Biochemist: The target is 40S ribosomal protein S7 from Phtheirospermum japonicum: MYTGAQKVHKDKDAEPTEFEENVAQALFDLENTNTEIKSDLKDLYINSALQIDISGGRKAVVIHVPYRLRKAFRKIHPRLVRELEKKFSGKVNILI

The starting antibody Fv, numbered sequentially along each chain, is: VH: QVQLVQSGAEVKKPGASVKVSCKASGYKLTFRGINWVRQATGQGLEWMGGMDPYKGEAGYAQKFQGRVTMTTNTAISTAYMELSSLRSEDTAVYYCVRANGKYRDKDKGLWFDPWGQGTLVTVSS VL: QSVLTQPPSASGTPGQRVTISCSGSSSIIGSNRVSWYQQLPGTAPKLLIYSDDDRPSGVPDRFSGSKSGTSASLAIGGLQSEDEADYYCAAVDDSLDNAMVFGGGTRLTVL

The predicted pose of the binder on its target:
Amino acid sequence: MYTGAQKVHKDKDAEPTEFEENVAQALFDLENTNTEIKSDLKDLYINSALQIDISGGRKAVVIHVPYRLRKAFRKIHPRLVRELEKKFSGKVNILI
Amino acid sequence: QVQLVQSGAEVKKPGASVKVSCKASGYKLTFRGINWVRQATGQGLEWMGGMDPYKGEAGYAQKFQGRVTMTTNTAISTAYMELSSLRSEDTAVYYCVRANGKYRDKDKGLWFDPWGQGTLVTVSS
Amino acid sequence: QSVLTQPPSASGTPGQRVTISCSGSSSIIGSNRVSWYQQLPGTAPKLLIYSDDDRPSGVPDRFSGSKSGTSASLAIGGLQSEDEADYYCAAVDDSLDNAMVFGGGTRLTVL
């Protein structure tokens, strides 16, 4: 069964947070609807995501991805960040 | 914590239908599918079918094709299983379960966690 | 008849190690990963082992799973009276349009 749940893989299969579900769902939606990055997202997933408050009332989104997927995420980084920043408050940071 | 809470026990006559509800909490119902498993008294577990929560499509065990309908109402985080043309051998406890899975290459690792508490359906004349 | 075969019963004394087998085919256990469920009397089944040998949080490490070829095994070490229950294996069967199938169950008695 292929759903947004395939876009987030937690250590020991722990339950993702609500924010992690939202980011995973956004990745799954992009894979199914965005012709520009659809094929590049097919086998990608994240380990974690959180939204944090930083100084001045600003927000940041911090996303961790598996080390083995680092090159695949770099390939689409500008496009993926652009799409995610449309959906979530804060500057998106994709970390290894 | 993830929970599945089912509707109460039902007593039905042969030929009637039953609709069991399963309310999910602690996760998005569209994120993982609900499946249904039944168990007749003193018997083993029998998979009935499951829902693809994103596409809204159900897959049923061949034994139940034509008699079972599985649906969801995502606005209230509730899944439903309706079984029609009931017979005495449909007397069983009916469980909803959340399906969890990983794909890797071609193998499938599907598992059910959590389970609902069960709903006893008794079919008697 | 179940396409996953378990012995109908097993027994042991407190402190012993007991194993429960689950035999299938190449389209089931040979291709796909096994999960195990414990059903205490009068209760719903509970996940015990998933993905052949992974243990969910809250399940004691005296429960372990393994798989070889078309056969899987659940091992229970340090057997306790509260382990008296029914145990089921399950896996996806590729030959049945990816249906989930259960073993027939094994009733474990603690003597």

Structural biologist: All the structures and binding effects here are computed predictions, not experimental measurements.

Biochemist: What happens with VH Y27->G/R32->H?

Structural biologist: It is predicted to bind far worse, with no reliable pose. In the starting design, our baseline, these CDR-H1 residues graze target E21 and rest against target A5, respectively. Glycine may loosen the loop, and histidine lacks arginine's reach.

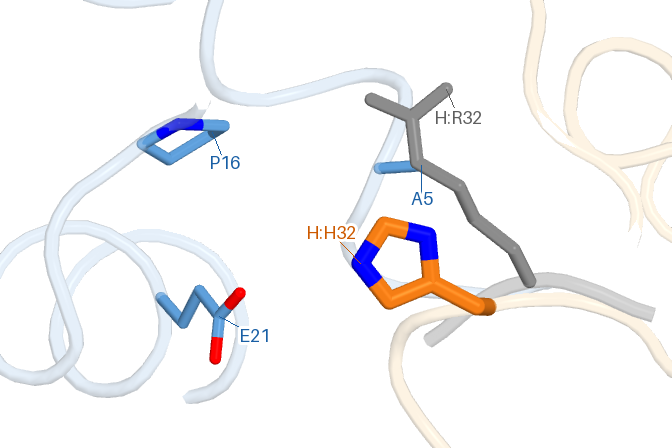
VH R32->H near target A5, P16 and E21, with the old side chain gray, the new one orange and target residues blue. The close-ups each come from a single predicted structure, whose polar contacts are dashed; the text goes by what most predictions agree on, which may be fewer bonds.

Biochemist: And VH Y27->N/R98->S?

Structural biologist: The pair is predicted to destabilize the complex severely, leaving the pose uncertain. VH R98, in CDR-H3, forms a salt bridge with target E15 that serine cannot reproduce. That loss may matter, though VH Y27 changes too.

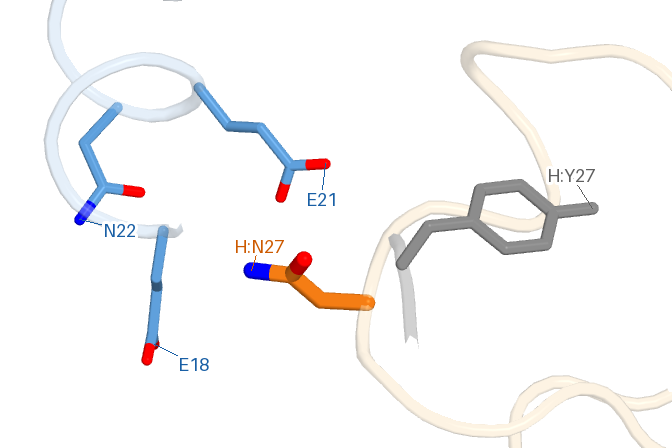
VH Y27->N near target E18, E21 and N22.

Biochemist: How does VH D52->W/R98->K fare?

Structural biologist: It is predicted to bind much worse, and no clear pose emerges. Lysine keeps the positive charge but offers target E15 a different geometry. In CDR-H2, VH D52 lies against target M1, where tryptophan may be too bulky.

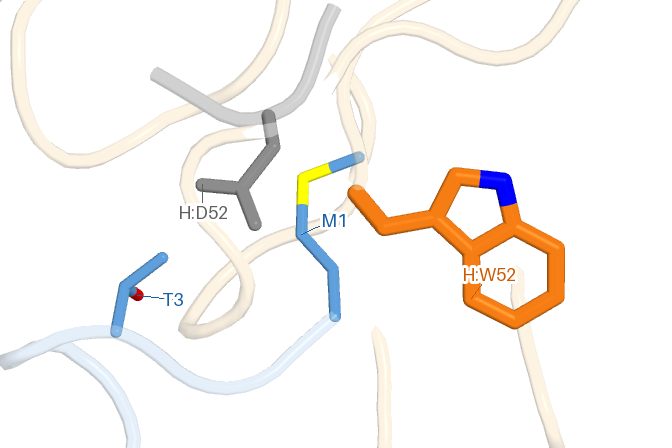
VH D52->W near target M1 and T3.

Biochemist: What about VH F31->M/P53->F?

Structural biologist: These edits are predicted to destabilize the complex greatly. VH F31 nestles against target G4, A5, V8, E21 and A24, with a backbone hydrogen bond to T3, which VH P53 also touches. The variant has no dependable pose; flexible methionine may fill that patch poorly, or replacing proline may reshape CDR-H2.

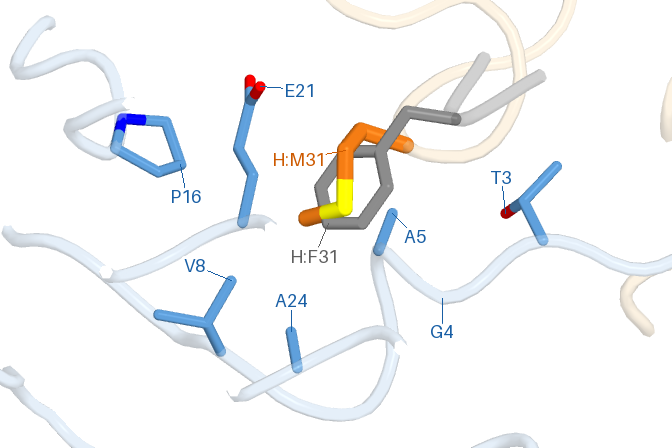
VH F31->M among target T3, G4, A5, V8, E21 and A24.

Biochemist: And VH F31->W/Y54->F?

Structural biologist: Although both stay aromatic, the variant is predicted to bind far worse and cannot be placed confidently. VH Y54 leans on target F28 and hydrogen-bonds to target D29. Phenylalanine lacks its hydroxyl, while tryptophan may overfill the space at VH 31.

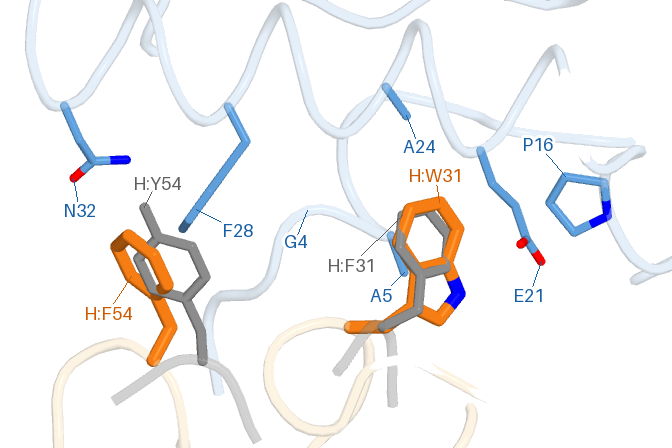
VH F31->W/Y54->F near target G4, A5, A24 and F28.

Biochemist: What does VH Y54->M with VL Y50->D do?

Structural biologist: It is predicted to destabilize the complex sharply, with the pose unresolved. VL Y50, a framework residue, touches and hydrogen-bonds to target D13, so aspartate could bring repulsion. Methionine also gives up the ring and hydroxyl facing target F28 and D29.

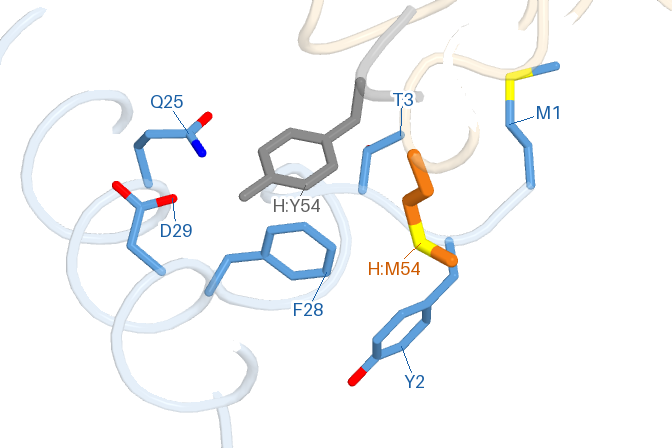
VH Y54->M near target Q25, F28 and D29.

Biochemist: How about VH D52->W/R98->H?

Structural biologist: This is also predicted to bind much worse, without a trustworthy pose. Short, mostly neutral histidine is an unlikely salt-bridge partner for target E15. However, tryptophan again faces target M1 and could explain both results with VH D52->W.

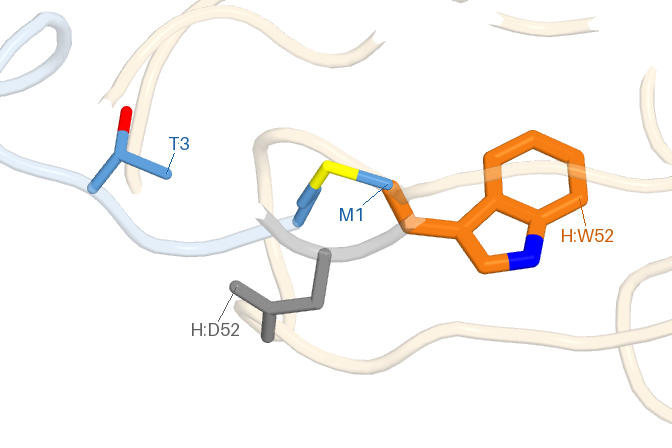
VH D52->W beside target M1 and T3.

Biochemist: And VH F31->R/D52->H?

Structural biologist: Together they are predicted to destabilize the complex heavily. No convincing pose remains, but arginine would bring charge to the largely nonpolar patch under VH F31, and histidine would alter the fit against target M1.

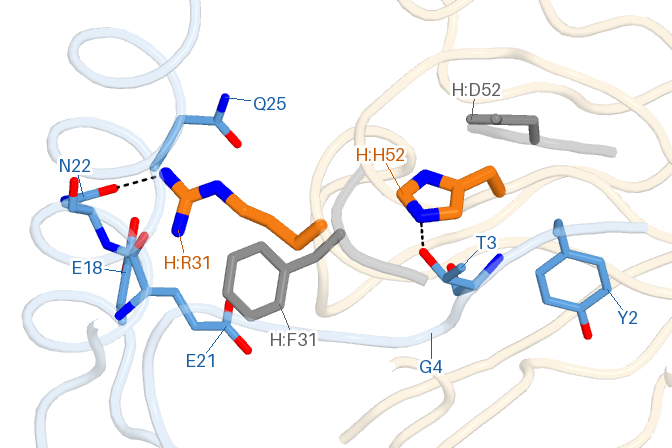
VH F31->R/D52->H near target T3, G4, E21 and Q25.

Biochemist: What comes of VH F31->I with VL Y50->M?

Structural biologist: The variant is predicted to bind far worse, and its placement is unclear. Branched isoleucine may not cover target G4, A5 and V8 as a flat ring does. Methionine cannot retain tyrosine's hydrogen bond to target D13, though that cost is unknown.

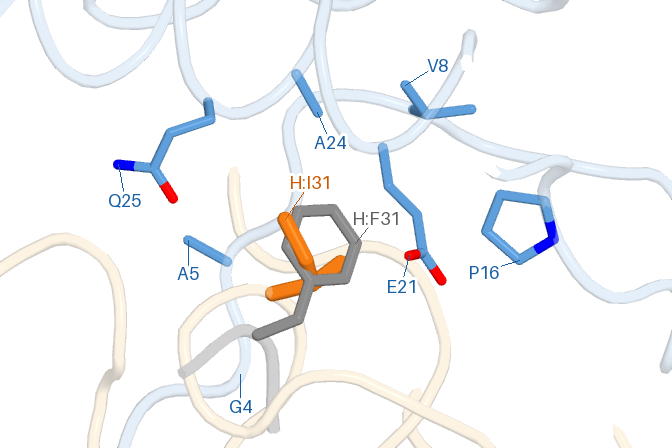
VH F31->I near target G4, A5, V8 and A24.

Biochemist: And VH K28->S with VL Y50->F?

Structural biologist: It is predicted to bind worse, though less drastically, and again has no firm pose. VH K28 hydrogen-bonds to target N22, which serine may not reach, and phenylalanine removes the hydroxyl near target D13. The starting design remains the baseline.

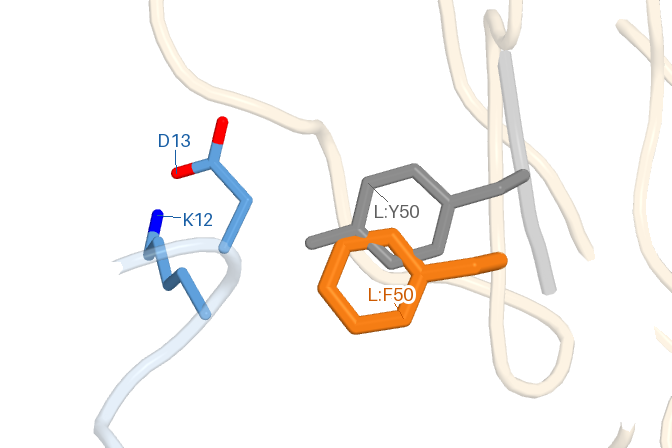
VL Y50->F beside target K12 and D13.

Biochemist: What happens with VH K28->R/G33->L?

Structural biologist: This pair is predicted to stabilize the complex and becomes the baseline. Arginine keeps the hydrogen bond to target N22 and adds one involving the backbone with target E21. Where glycine only brushed target M1, leucine packs against M1 and T3, plausibly filling empty space. Either edit could supply the gain.

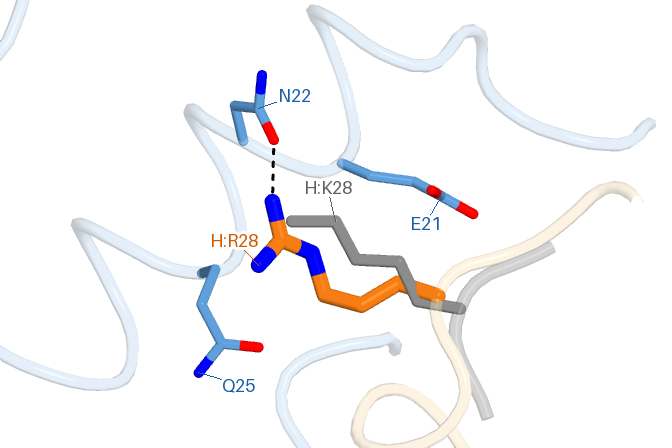
VH K28->R near target E21, N22 and Q25.

Biochemist: How does VH F31->Y/R32->F compare?

Structural biologist: It is predicted to bind much worse, with no reliable pose. Both original residues touch target A5, and VH F31 now also makes a backbone-to-backbone hydrogen bond with it. An added hydroxyl or a rigid neighboring ring may spoil this close fit.

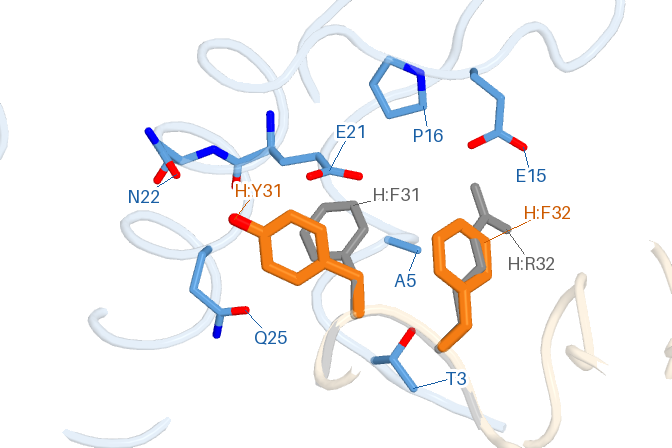
VH F31->Y/R32->F near target T3, A5 and E21.

Biochemist: And VH R104->P/L110->Y?

Structural biologist: These CDR-H3 edits are predicted to destabilize the complex severely, leaving its arrangement uncertain. VH R104 has no persistent target contact in this baseline, but proline could distort the loop. VH L110 sits against target M1, where tyrosine may crowd.

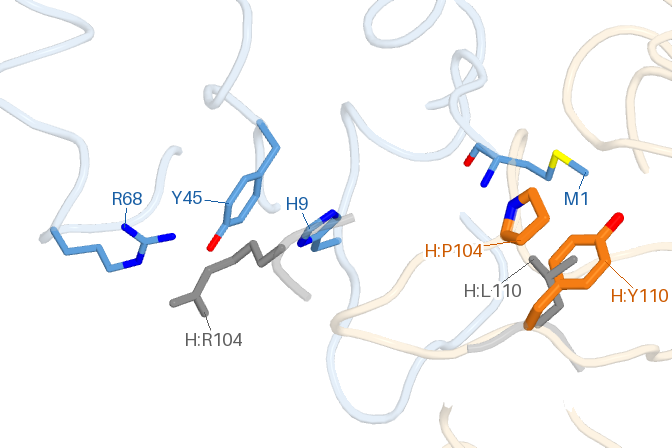
VH R104->P/L110->Y near target M1, H9, Y45 and R68.

Biochemist: What about VH Y27->T/Y103->N?

Structural biologist: It is predicted to bind far worse and finds no clear pose. VH Y103 contacts target Q6, H9, D43 and Y45, hydrogen-bonding to the D43 backbone; asparagine probably cannot span that surface. VH Y27 only skims target E15 and E21, but may support its own loop.

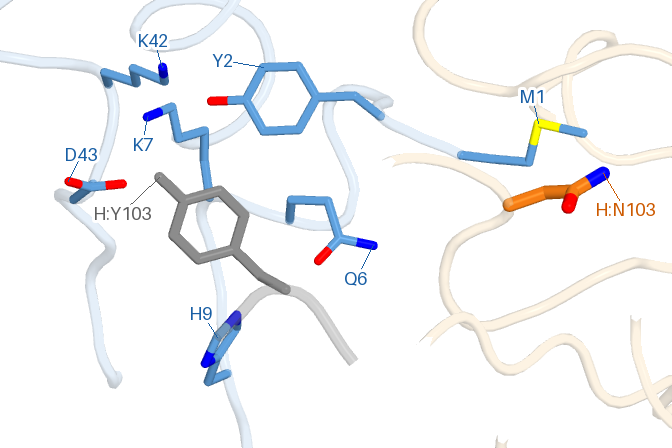
VH Y103->N near target Q6, H9 and D43.

Biochemist: And VH K102->G with VL Y50->L?

Structural biologist: The combination is predicted to bind better and becomes the baseline. It gives up both lysine's salt bridge and tyrosine's hydrogen bond to target D13. In exchange, glycine makes a backbone hydrogen bond to target Q6, and leucine rests against target K12 and D13.

The pose shifts. VH R104 gains a backbone hydrogen bond to target Q6, though it nears the like-charged K7, and VH D52 regains contact with target M1. An unfavorable approach of VL D54 to target D13 disappears, as do the bond from VH R28 to target E21 and the contact of VH Y54 with target Q25. Glycine may let CDR-H3 settle differently, but neither edit is tested alone.

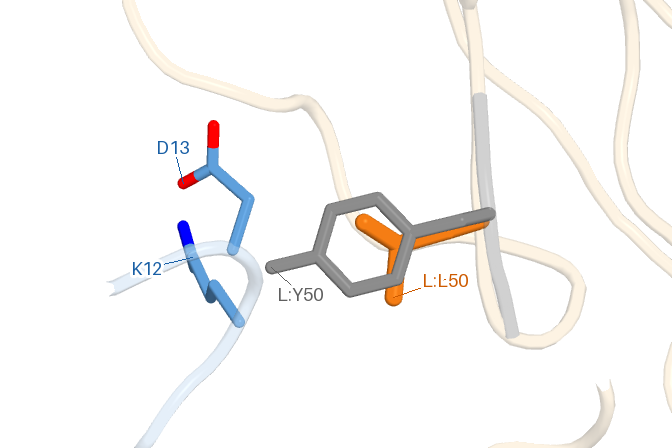
VL Y50->L beside target K12 and D13.

Biochemist: What does VH R28->K/F31->R do?

Structural biologist: It is predicted to destabilize the complex greatly. Lysine loses the hydrogen bond to target N22, and arginine keeps only target E21 from phenylalanine's broad patch. As the pose moves, VH Y103 leaves target Q6 and H9, and VH R104 loses its bond to Q6. New contacts with target Q25, F28 and H9 apparently cannot compensate.

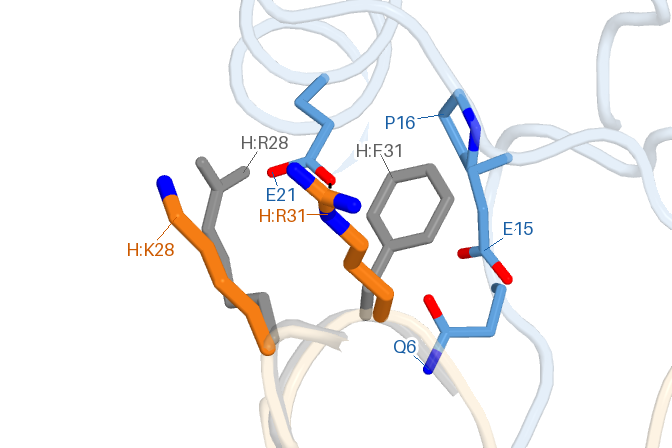
VH R28->K/F31->R near target Q6, E15, P16 and E21.

Biochemist: How about VH Y27->W/K108->F?

Structural biologist: The variant is predicted to bind much worse, without a dependable pose. VH Y27 just grazes target E15 and E21, and VH K108 grazes target K10, D11 and K12. Such light contacts do not explain the drop.

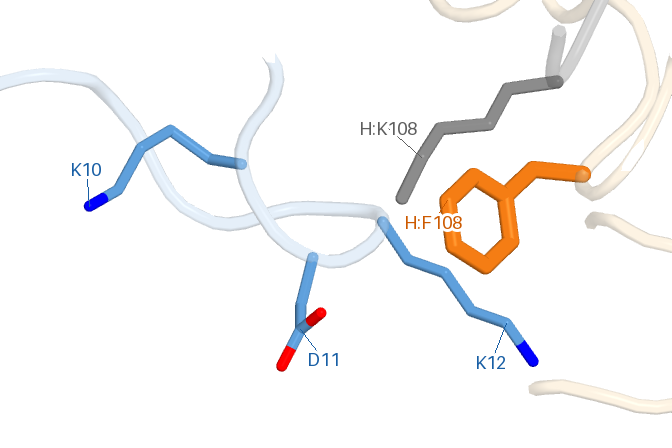
VH K108->F near target K10, D11 and K12.

Biochemist: And VH W111->A with VL R55->D?

Structural biologist: They are predicted to destabilize the complex strongly. Both original residues lightly touch target K12; aspartate still does, while alanine has no lasting contact. Elsewhere VH Y54 picks up target Q25, but VH D52 loses target M1, and the contacts of VH Y103 and R104 with target Q6 vanish. Perhaps tryptophan supports CDR-H3 from within.

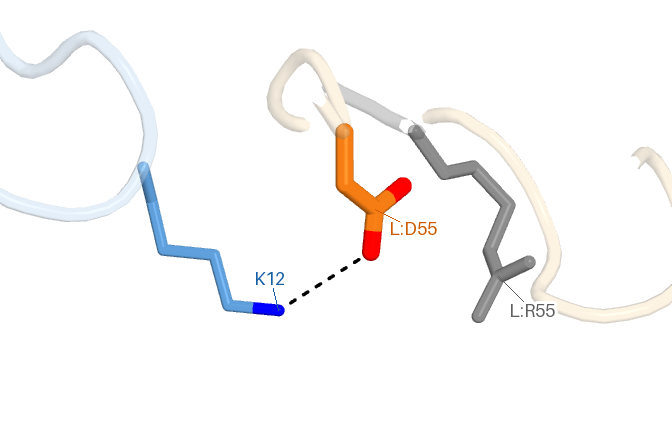
VL R55->D beside target K12.

Biochemist: Which design is best overall?

Structural biologist: The one carrying VH K28->R/G33->L/K102->G and VL Y50->L. It is predicted to bind far better than the start, with a confidently modelled interface: VH: QVQLVQSGAEVKKPGASVKVSCKASGYRLTFRLINWVRQATGQGLEWMGGMDPYKGEAGYAQKFQGRVTMTTNTAISTAYMELSSLRSEDTAVYYCVRANGGYRDKDKGLWFDPWGQGTLVTVSS VL: QSVLTQPPSASGTPGQRVTISCSGSSSIIGSNRVSWYQQLPGTAPKLLILSDDDRPSGVPDRFSGSKSGTSASLAIGGLQSEDEADYYCAAVDDSLDNAMVFGGGTRLTVL

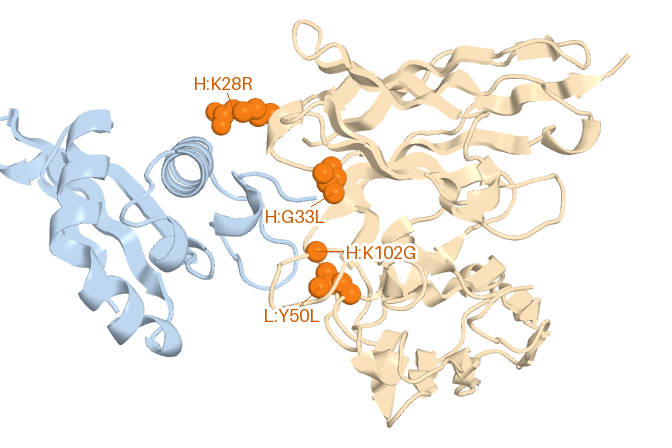
The final complex, with the target pale blue, the binder pale orange and side chains that differ from the start as orange spheres.

Biochemist: So what does this target want from a binder?

Structural biologist: The predictions favor close packing around its N-terminal region: phenylalanine at VH 31 over target G4, A5, V8 and A24, and leucine at VH 33 beside VH D52 against target M1. Around these, they favor arginine at VH 28 for target N22, tyrosine at VH 54 for target F28 and D29, and arginine at VH 98 for target E15.

In CDR-H3, VH G102, Y103 and R104 gather around target Q6, VH D107 hydrogen-bonds to target H9, and VH R104 and D105 form salt bridges with target E31 and R68, respectively. Leucine at VL 50 suits target K12 and D13, at least alongside VH G102.

The predictions discourage replacing VH F31 or R98, putting tryptophan at VH 52, and assuming that lightly contacting aromatics such as VH Y27 and W111 are expendable. Since every trial pairs two edits, these preferences for individual positions remain inferences.